Nanobody design against a clostridial acyl carrier protein

The site on this acyl carrier protein from Clostridia posed a mixed chemical problem. Its helices and loops displayed leucine, isoleucine, valine and proline beside serines and acidic residues, so a binder had to cover nonpolar surface while accommodating polar groups that would otherwise face water. All structures and binding effects here were computed, with no experimental measurement.

Target sequence: MVGIKGVIQLPESIFAKIKPVLEEQFIFEGELTLKTRFLEDLGADSLDIVQLLSDLEDMFDIKMPPEDLVNIQTVGDIVDYIARHTSPAQ

Starting nanobody: QVQLVESGGGLVQSGDSLRLSCTASGRIDSGYILGWYRQAPGKRRELVADIYPGDITNYADSVKGRFTISRDNTKDTVYLQMNSLKPEDTAVYYCNAIDLYTRENYWGKGTQVTVSS

This is the structural model for those sequences.
Amino acid sequence: MVGIKGVIQLPESIFAKIKPVLEEQFIFEGELTLKTRFLEDLGADSLDIVQLLSDLEDMFDIKMPPEDLVNIQTVGDIVDYIARHTSPAQ
Amino acid sequence: QVQLVESGGGLVQSGDSLRLSCTASGRIDSGYILGWYRQAPGKRRELVADIYPGDITNYADSVKGRFTISRDNTKDTVYLQMNSLKPEDTAVYYCNAIDLYTRENYWGKGTQVTVSS
């Protein structure tokens, strides 16, 4: 009998969900990676950031208060944040 | 319920400096993104600069090194220092404030900046 202790959202799974959102919202050259920076690489302005935050909060059922934004610069940072805030019953 | 009032625009010569100010009617704090956008006739509005929580700043490539955004939360004011002005900087400049808790977005009415050759 194989038991399943819980569902773990791996960073790769979260990135796969976020990637189409970013590709629809931004026009950029090259491949989107975990090292892609929102401001410097995607050219996000403040309106873009607010739209993205709202989309991600709805998609993952999380909150991203202003205090947490100072620590987020790259796609990888968002993926890690979401992983920490969506890991049920660990 | 924040109202934003810009000031400091005007007509200047190429190479001159101007300082724009935007004062909020309500309290703005570290939970706001503050910014400056501009729109020239016949063109789309574009970001000039914004300042994020933690005083992280972002600039359009066309103004980087020439413009500086700053804020003074004790005066509920955001500034744009514009140095080495060029004719292509001619536009209406708009102040923007976004409350990151409520996601409410506020715009000023704009101030005209005209840079002659």

Residues were numbered sequentially along each chain, without an antibody numbering scheme. Every mutation was made in the binder, and each round started from, and was compared with, the best design so far.

1. Introducing P53T lowered predicted affinity. Binder P53 in CDR2 had grazed target P66 and V70, whereas threonine grazed only V70. With such light contacts, the loss of proline's backbone restraint may also have mattered.

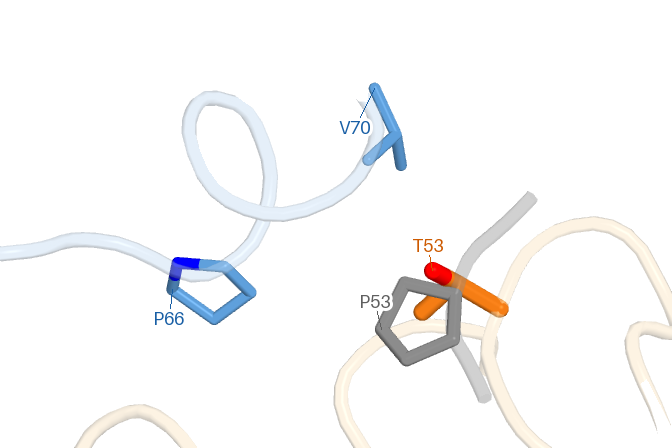
P53T beside target P66 and V70, with the old side chain gray, the new one orange and target residues blue. Throughout, dashed lines are the polar contacts of just the one model drawn; only those that persist from model to model count as bonds in the text.

2. I judged Y52Q/P53N a predicted loser for binding. Binder Y52 in CDR2 had rested against target L39, S46 and I49 and hydrogen-bonded to the S46 backbone. The variant could not be placed reliably, and the two effects were inseparable.

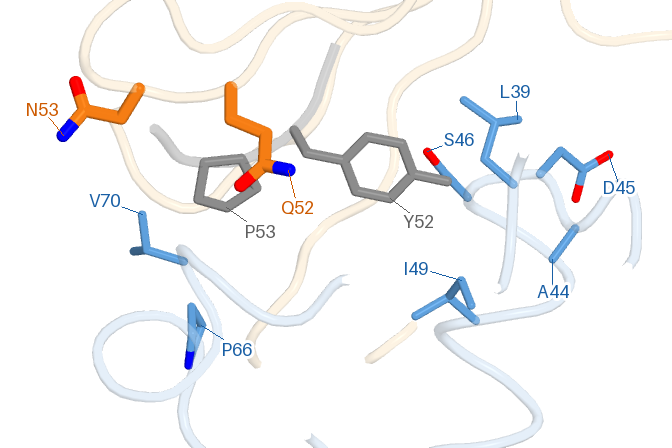
Y52Q/P53N with target L39, S46, I49, P66 and V70.

3. With N105I in place, the binder was predicted to bind more tightly. This CDR3 asparagine had only brushed target L47, while isoleucine packed against it, plausibly a better nonpolar match. Binder N96 also gained a hydrogen bond to target S46. N105I was carried forward.

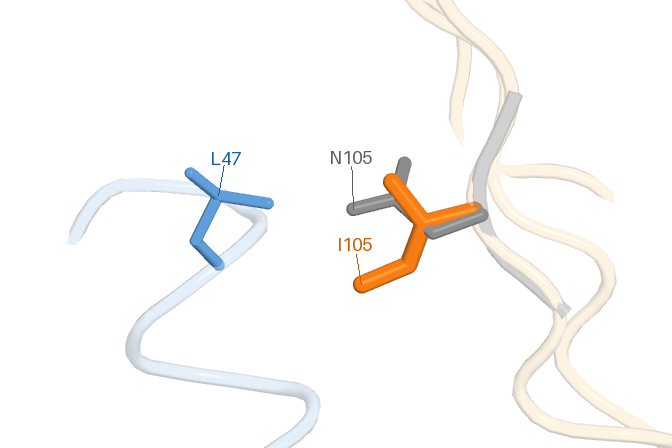
N105I beside target L47.

4. The predicted affinity class for I33E was severely compromised. Binder I33 in CDR1 had lain against target S46, and the variant had no dependable binding geometry. A carboxylate was probably costly to bury against this acidic protein.

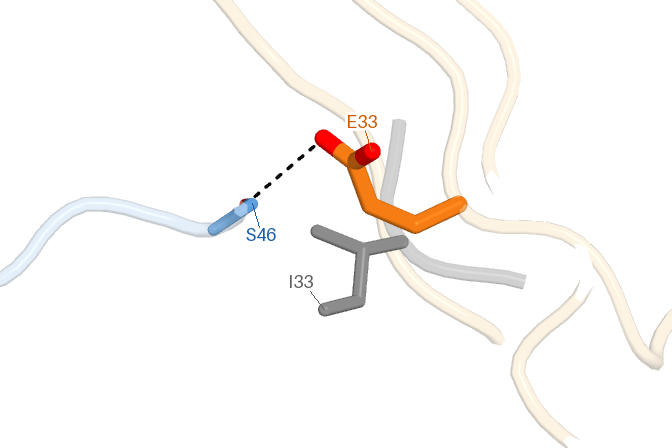
I33E beside target S46.

5. Y32W/D50S gave a better predicted binder than the best design so far. Binder position 32 in CDR1 made no steady target contact before or after. In CDR2, D50 had hydrogen-bonded to target S46, which serine merely skimmed, and binder N96 lost its bond there too. The contacts did not explain the gain, though removing a partly buried charge may have helped. Both mutations were kept.

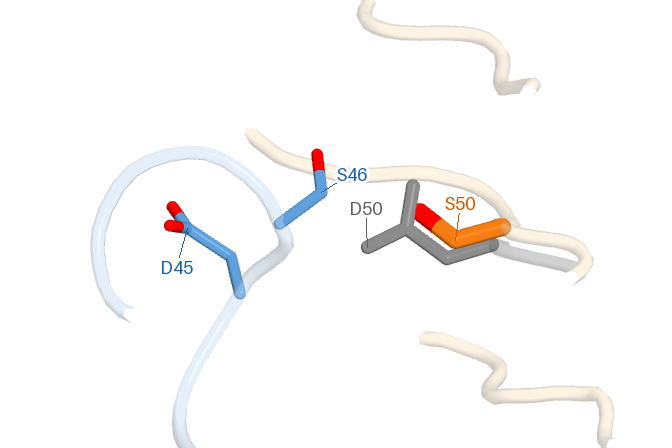
D50S with target D45 and S46.

6. Introducing I33N/Y101W sharply lowered predicted affinity. Binder I33 had contacted target S46, and Y101 in CDR3 had lain against target P66 and E67, hydrogen-bonding to the latter. No reliable complex emerged. Round 4 made a polar residue at 33 the suspect, without proving it.

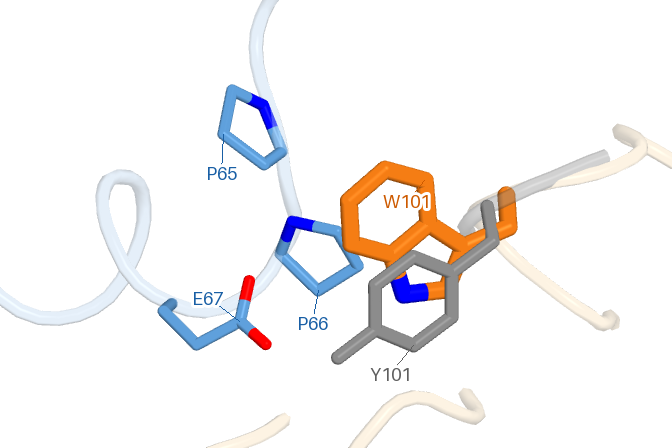
Y101W with target P65, P66 and E67.

7. I rated Y52K/I98L a heavy loser in predicted binding. The binder shifted, and lysine exchanged the tyrosine's contacts for a hydrogen bond to the target I72 backbone. L98 in CDR3 added target I49 to the existing S46 and V50 contacts, but binder I33 and Y37 lost interactions, and binder K64 approached the like-charged target R37.

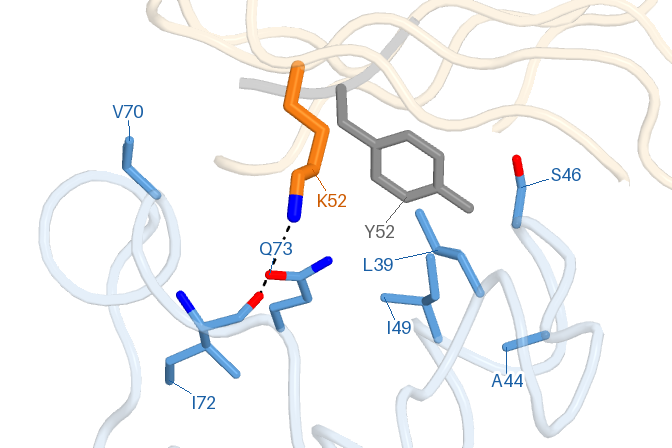
Y52K with target L39, S46, I49 and I72.

8. Once G31A/Y52H was introduced, modelled binding became far looser. Alanine in CDR1 made firmer contact with target P66, but histidine scarcely reached target S46 and I49 and lacked the tyrosine's backbone hydrogen bond. Binder I33 and Y37 again lost contacts, suggesting that Y52 helped seat its neighbours.

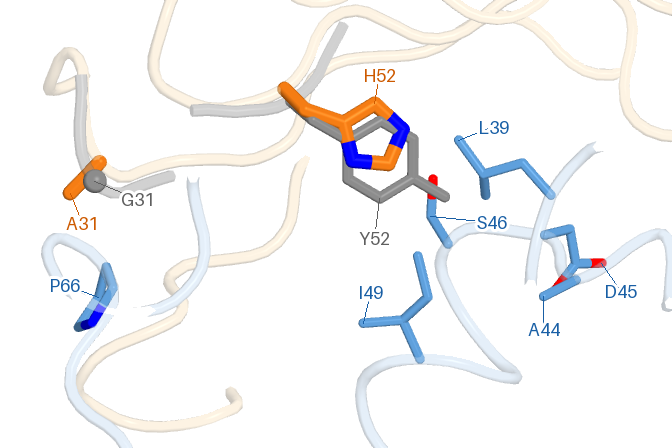
G31A/Y52H with target L39, S46, I49 and P66.

9. For Y52T, computed affinity was badly compromised. No trustworthy placement was found. This mutation isolated position 52, where threonine was presumably too short to replace the ring's packing and the hydrogen bond to the target S46 backbone.

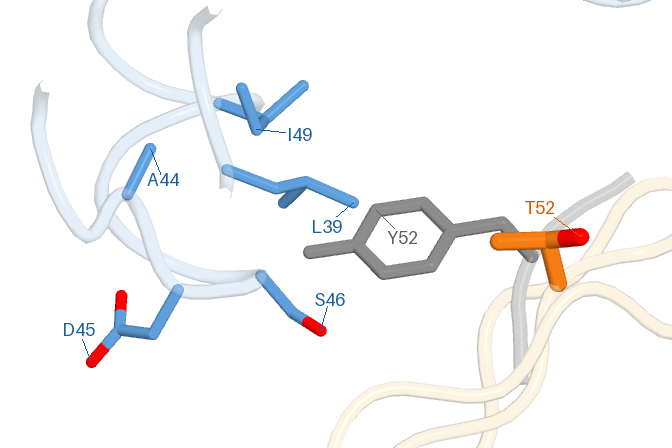
Y52T with target L39, S46 and I49.

10. Y52L/I105S was expected to bind far more poorly than the best design so far. Leucine still met target L39 and I49 but offered S46 no hydrogen bond, while serine gave up most of the contact with target L47. Binder Y37 also lost its hold on target S46 and L47. Either mutation could have contributed.

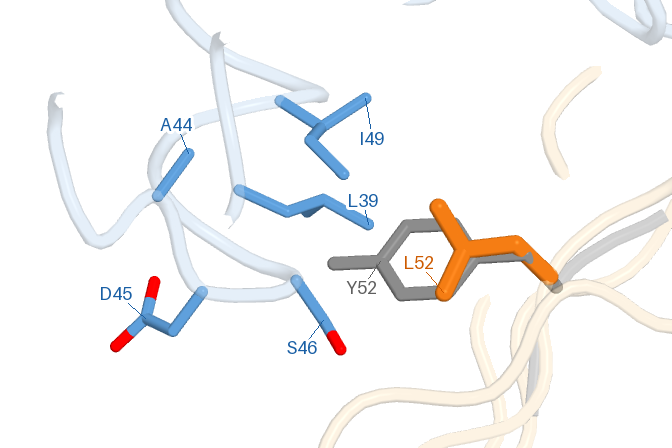
Y52L with target L39, S46 and I49.

11. Introducing Y101W/R103N into CDR3 raised predicted affinity. W101 gave up the hydrogen bond to target E67 but spread across target K63, P65 and P66, and both it and binder L100 made backbone hydrogen bonds to K63. N103 replaced a salt bridge to target E57 with a hydrogen bond and left target L53 and M64 for V50, which binder I105 now reached too. The broader ring and shorter neighbour may together have seated the loop better. Both were carried forward.

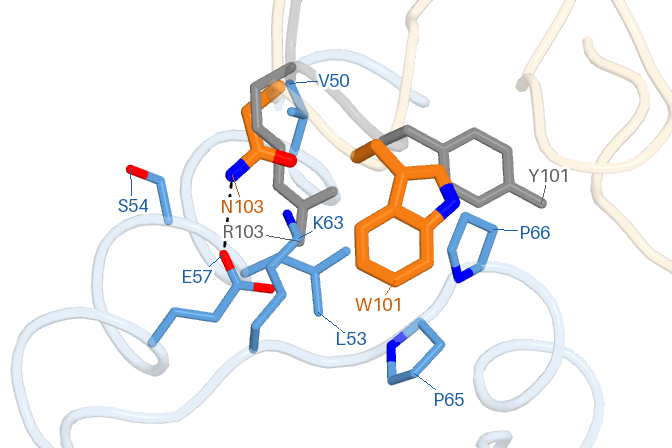
Y101W/R103N with target V50, E57, K63, P65 and P66.

12. I called W101Y/I105S a predicted loser by a wide margin. Tyrosine regained its bond to target E67, but both backbone bonds to target K63 vanished, as did the bond from binder N103 to target E57. Serine lost target V50 and only grazed L47. The restored bond apparently could not offset these losses.

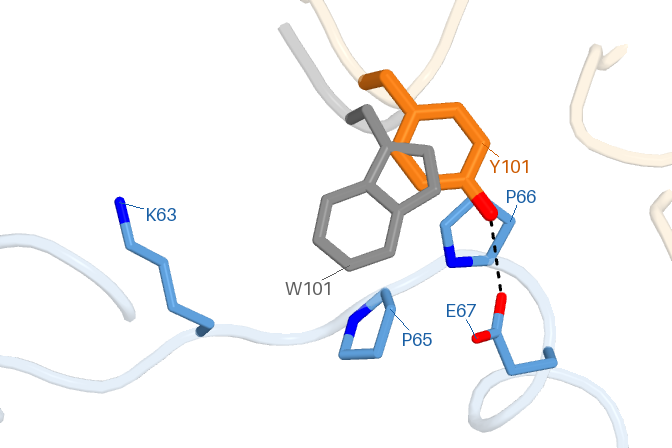
W101Y with target K63, P65, P66 and E67.

13. With L100V in place, the binder was predicted to bind much more loosely. L100 had packed against target P66 and made a backbone hydrogen bond to target K63. The variant's placement was uncertain, but shorter, beta-branched valine may have lacked reach or distorted CDR3.

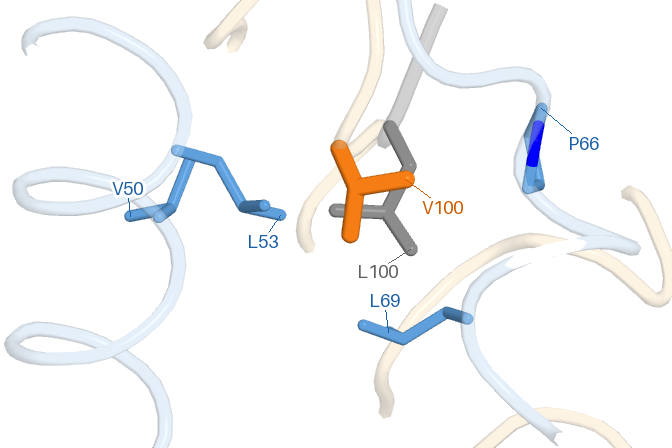
L100V laid onto the earlier design's pose, with target V50, L53, P66 and L69.

14. The computed affinity class for S30P/N103R was strongly compromised. Binder position 30 in CDR1 had no steady target contact in either form. Arginine restored the salt bridge to target E57, yet binder L100 and W101 lost their bonds to target K63. Its bulk may have displaced CDR3, although proline could also have contributed.

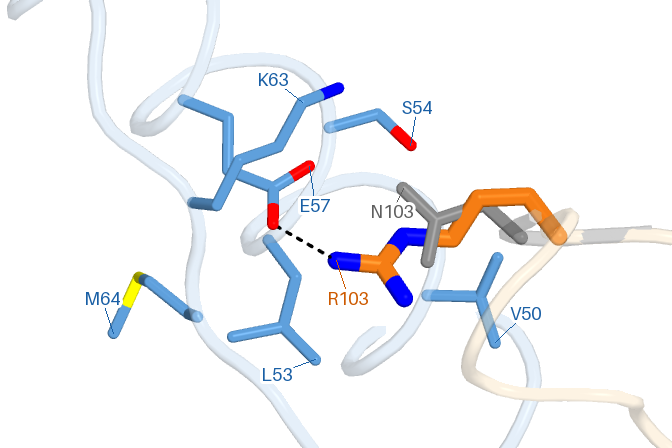
N103R with target V50, L53, E57 and K63.

15. P53Y/N58Y made a much poorer predicted binder than the best design so far. In CDR2, P53 had by then settled against target L69, and N58 hydrogen-bonded to the target A44 backbone. Two large rings may have crowded this edge, but there was no convincing complex to confirm it.

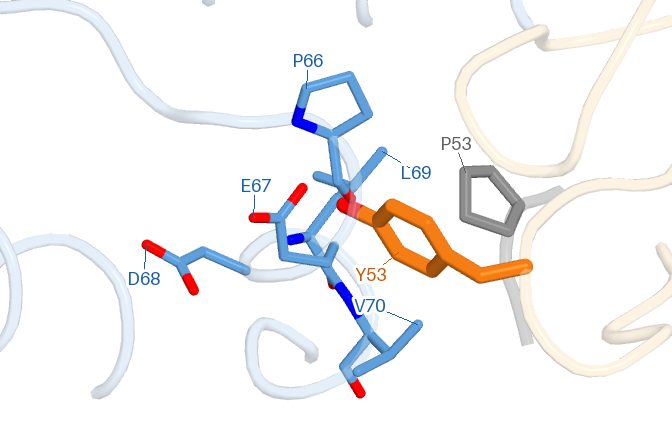
P53Y laid onto the earlier design's pose, with target P66, L69 and V70.

16. Introducing G31K/N58D greatly lowered predicted affinity. Lysine packed against target P66, while aspartate lost the bond to the target A44 backbone. Aspartate lacks asparagine's donor group, a plausible cause, though replacing the flexible glycine may also have hurt.

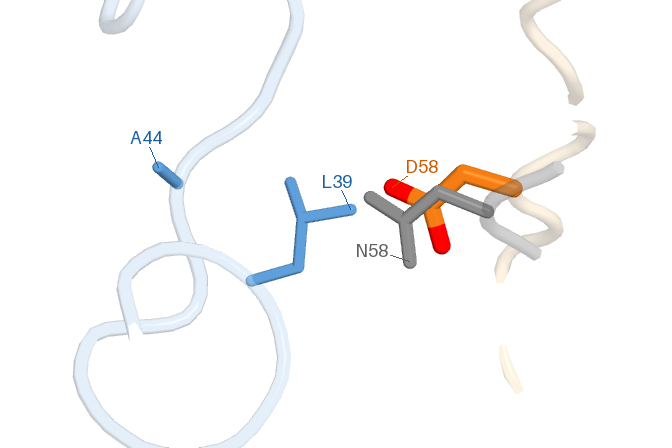
N58D with target L39 and A44.

17. I marked Y52W a major loser in modelled binding. Tryptophan still covered target S46 and I49 and added L69, but neither it nor binder Y37 bonded to the S46 backbone. Binder W101 also stopped packing against target K63. Extra aromatic surface seemed a poor substitute for tyrosine's hydrogen bond.

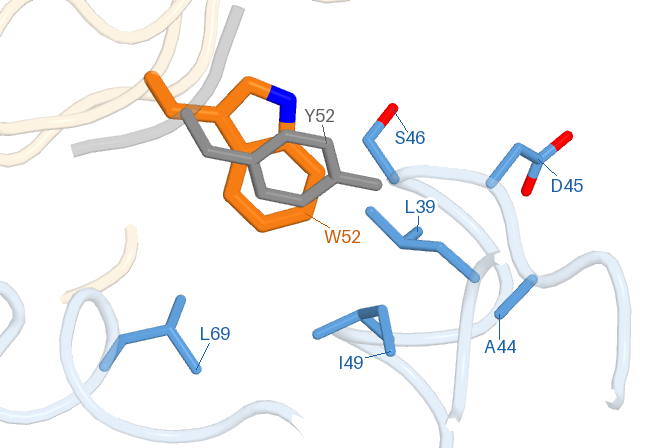
Y52W with target S46, I49 and L69.

18. Once Y52D/N103R was introduced, expected binding was far weaker. No reliable arrangement emerged. The pair removed the ring from beside target S46 and I49 and lengthened the side chain facing target V50 and E57, leaving their separate effects unresolved.

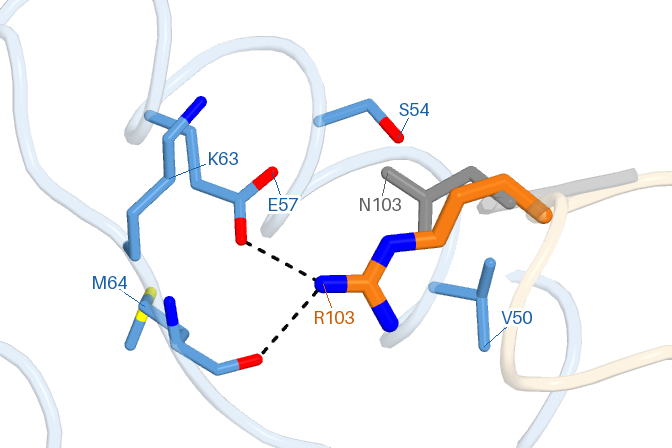
N103R with target V50, E57, K63 and M64.

19. For Y52W/I56L, predicted affinity was severely compromised. Leucine in CDR2 only skimmed target V70, as isoleucine had. Tryptophan again lacked the bond to the target S46 backbone, and binder W101 lost its packing against target K63. New contacts, including a hydrogen bond from binder Y37 to target D45, did not compensate.

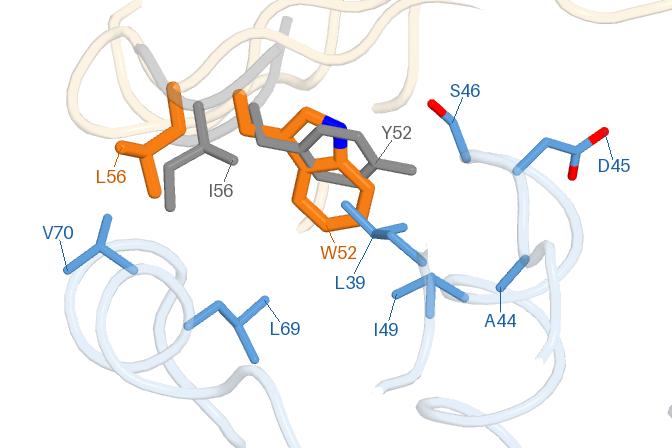
Y52W/I56L with target S46, I49, L69 and V70.

The best design overall came from round 11 and carried Y32W/D50S/Y101W/R103N/N105I. It was predicted to bind far better than the starting nanobody, with a confidently modelled interface.

Final sequence: QVQLVESGGGLVQSGDSLRLSCTASGRIDSGWILGWYRQAPGKRRELVASIYPGDITNYADSVKGRFTISRDNTKDTVYLQMNSLKPEDTAVYYCNAIDLWTNEIYWGKGTQVTVSS

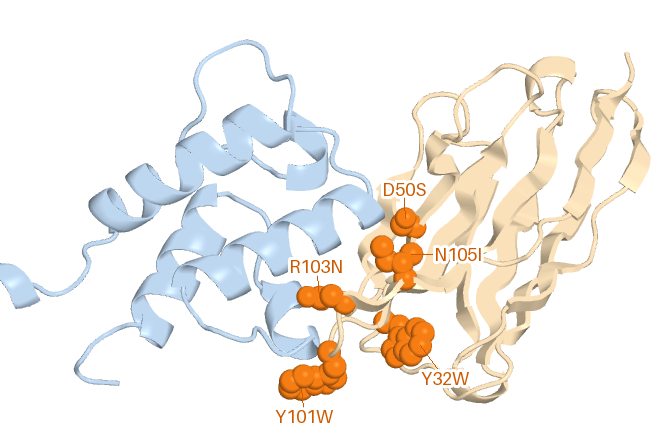
The final complex, with the target pale blue, the binder pale orange and side chains that differ from the start as orange spheres.

Around target S46, the predictions favored tyrosine at binder position 52, combining ring packing with a hydrogen bond to the target backbone, and nonpolar I33 nearby. Binder P53 and N58 held the flanks at target L69 and A44. Framework Y37, L47 and W107 covered target D45 and L47 but were never varied. Binder W32 and S50 were favored as a pair, for unclear reasons.

In CDR3, the predictions favored nonpolar side chains on nonpolar patches: I105 against target L47 and V50, I98 beside V50, and L100 against target P66. Broad W101 with short, neutral N103 was also favored, accompanied by backbone bonds to target K63. The predictions argued against replacing binder Y52, making 33 or 105 polar, shortening L100 to valine, or gaining a salt bridge or extra packing at the expense of the backbone hydrogen bonds that held the final interface.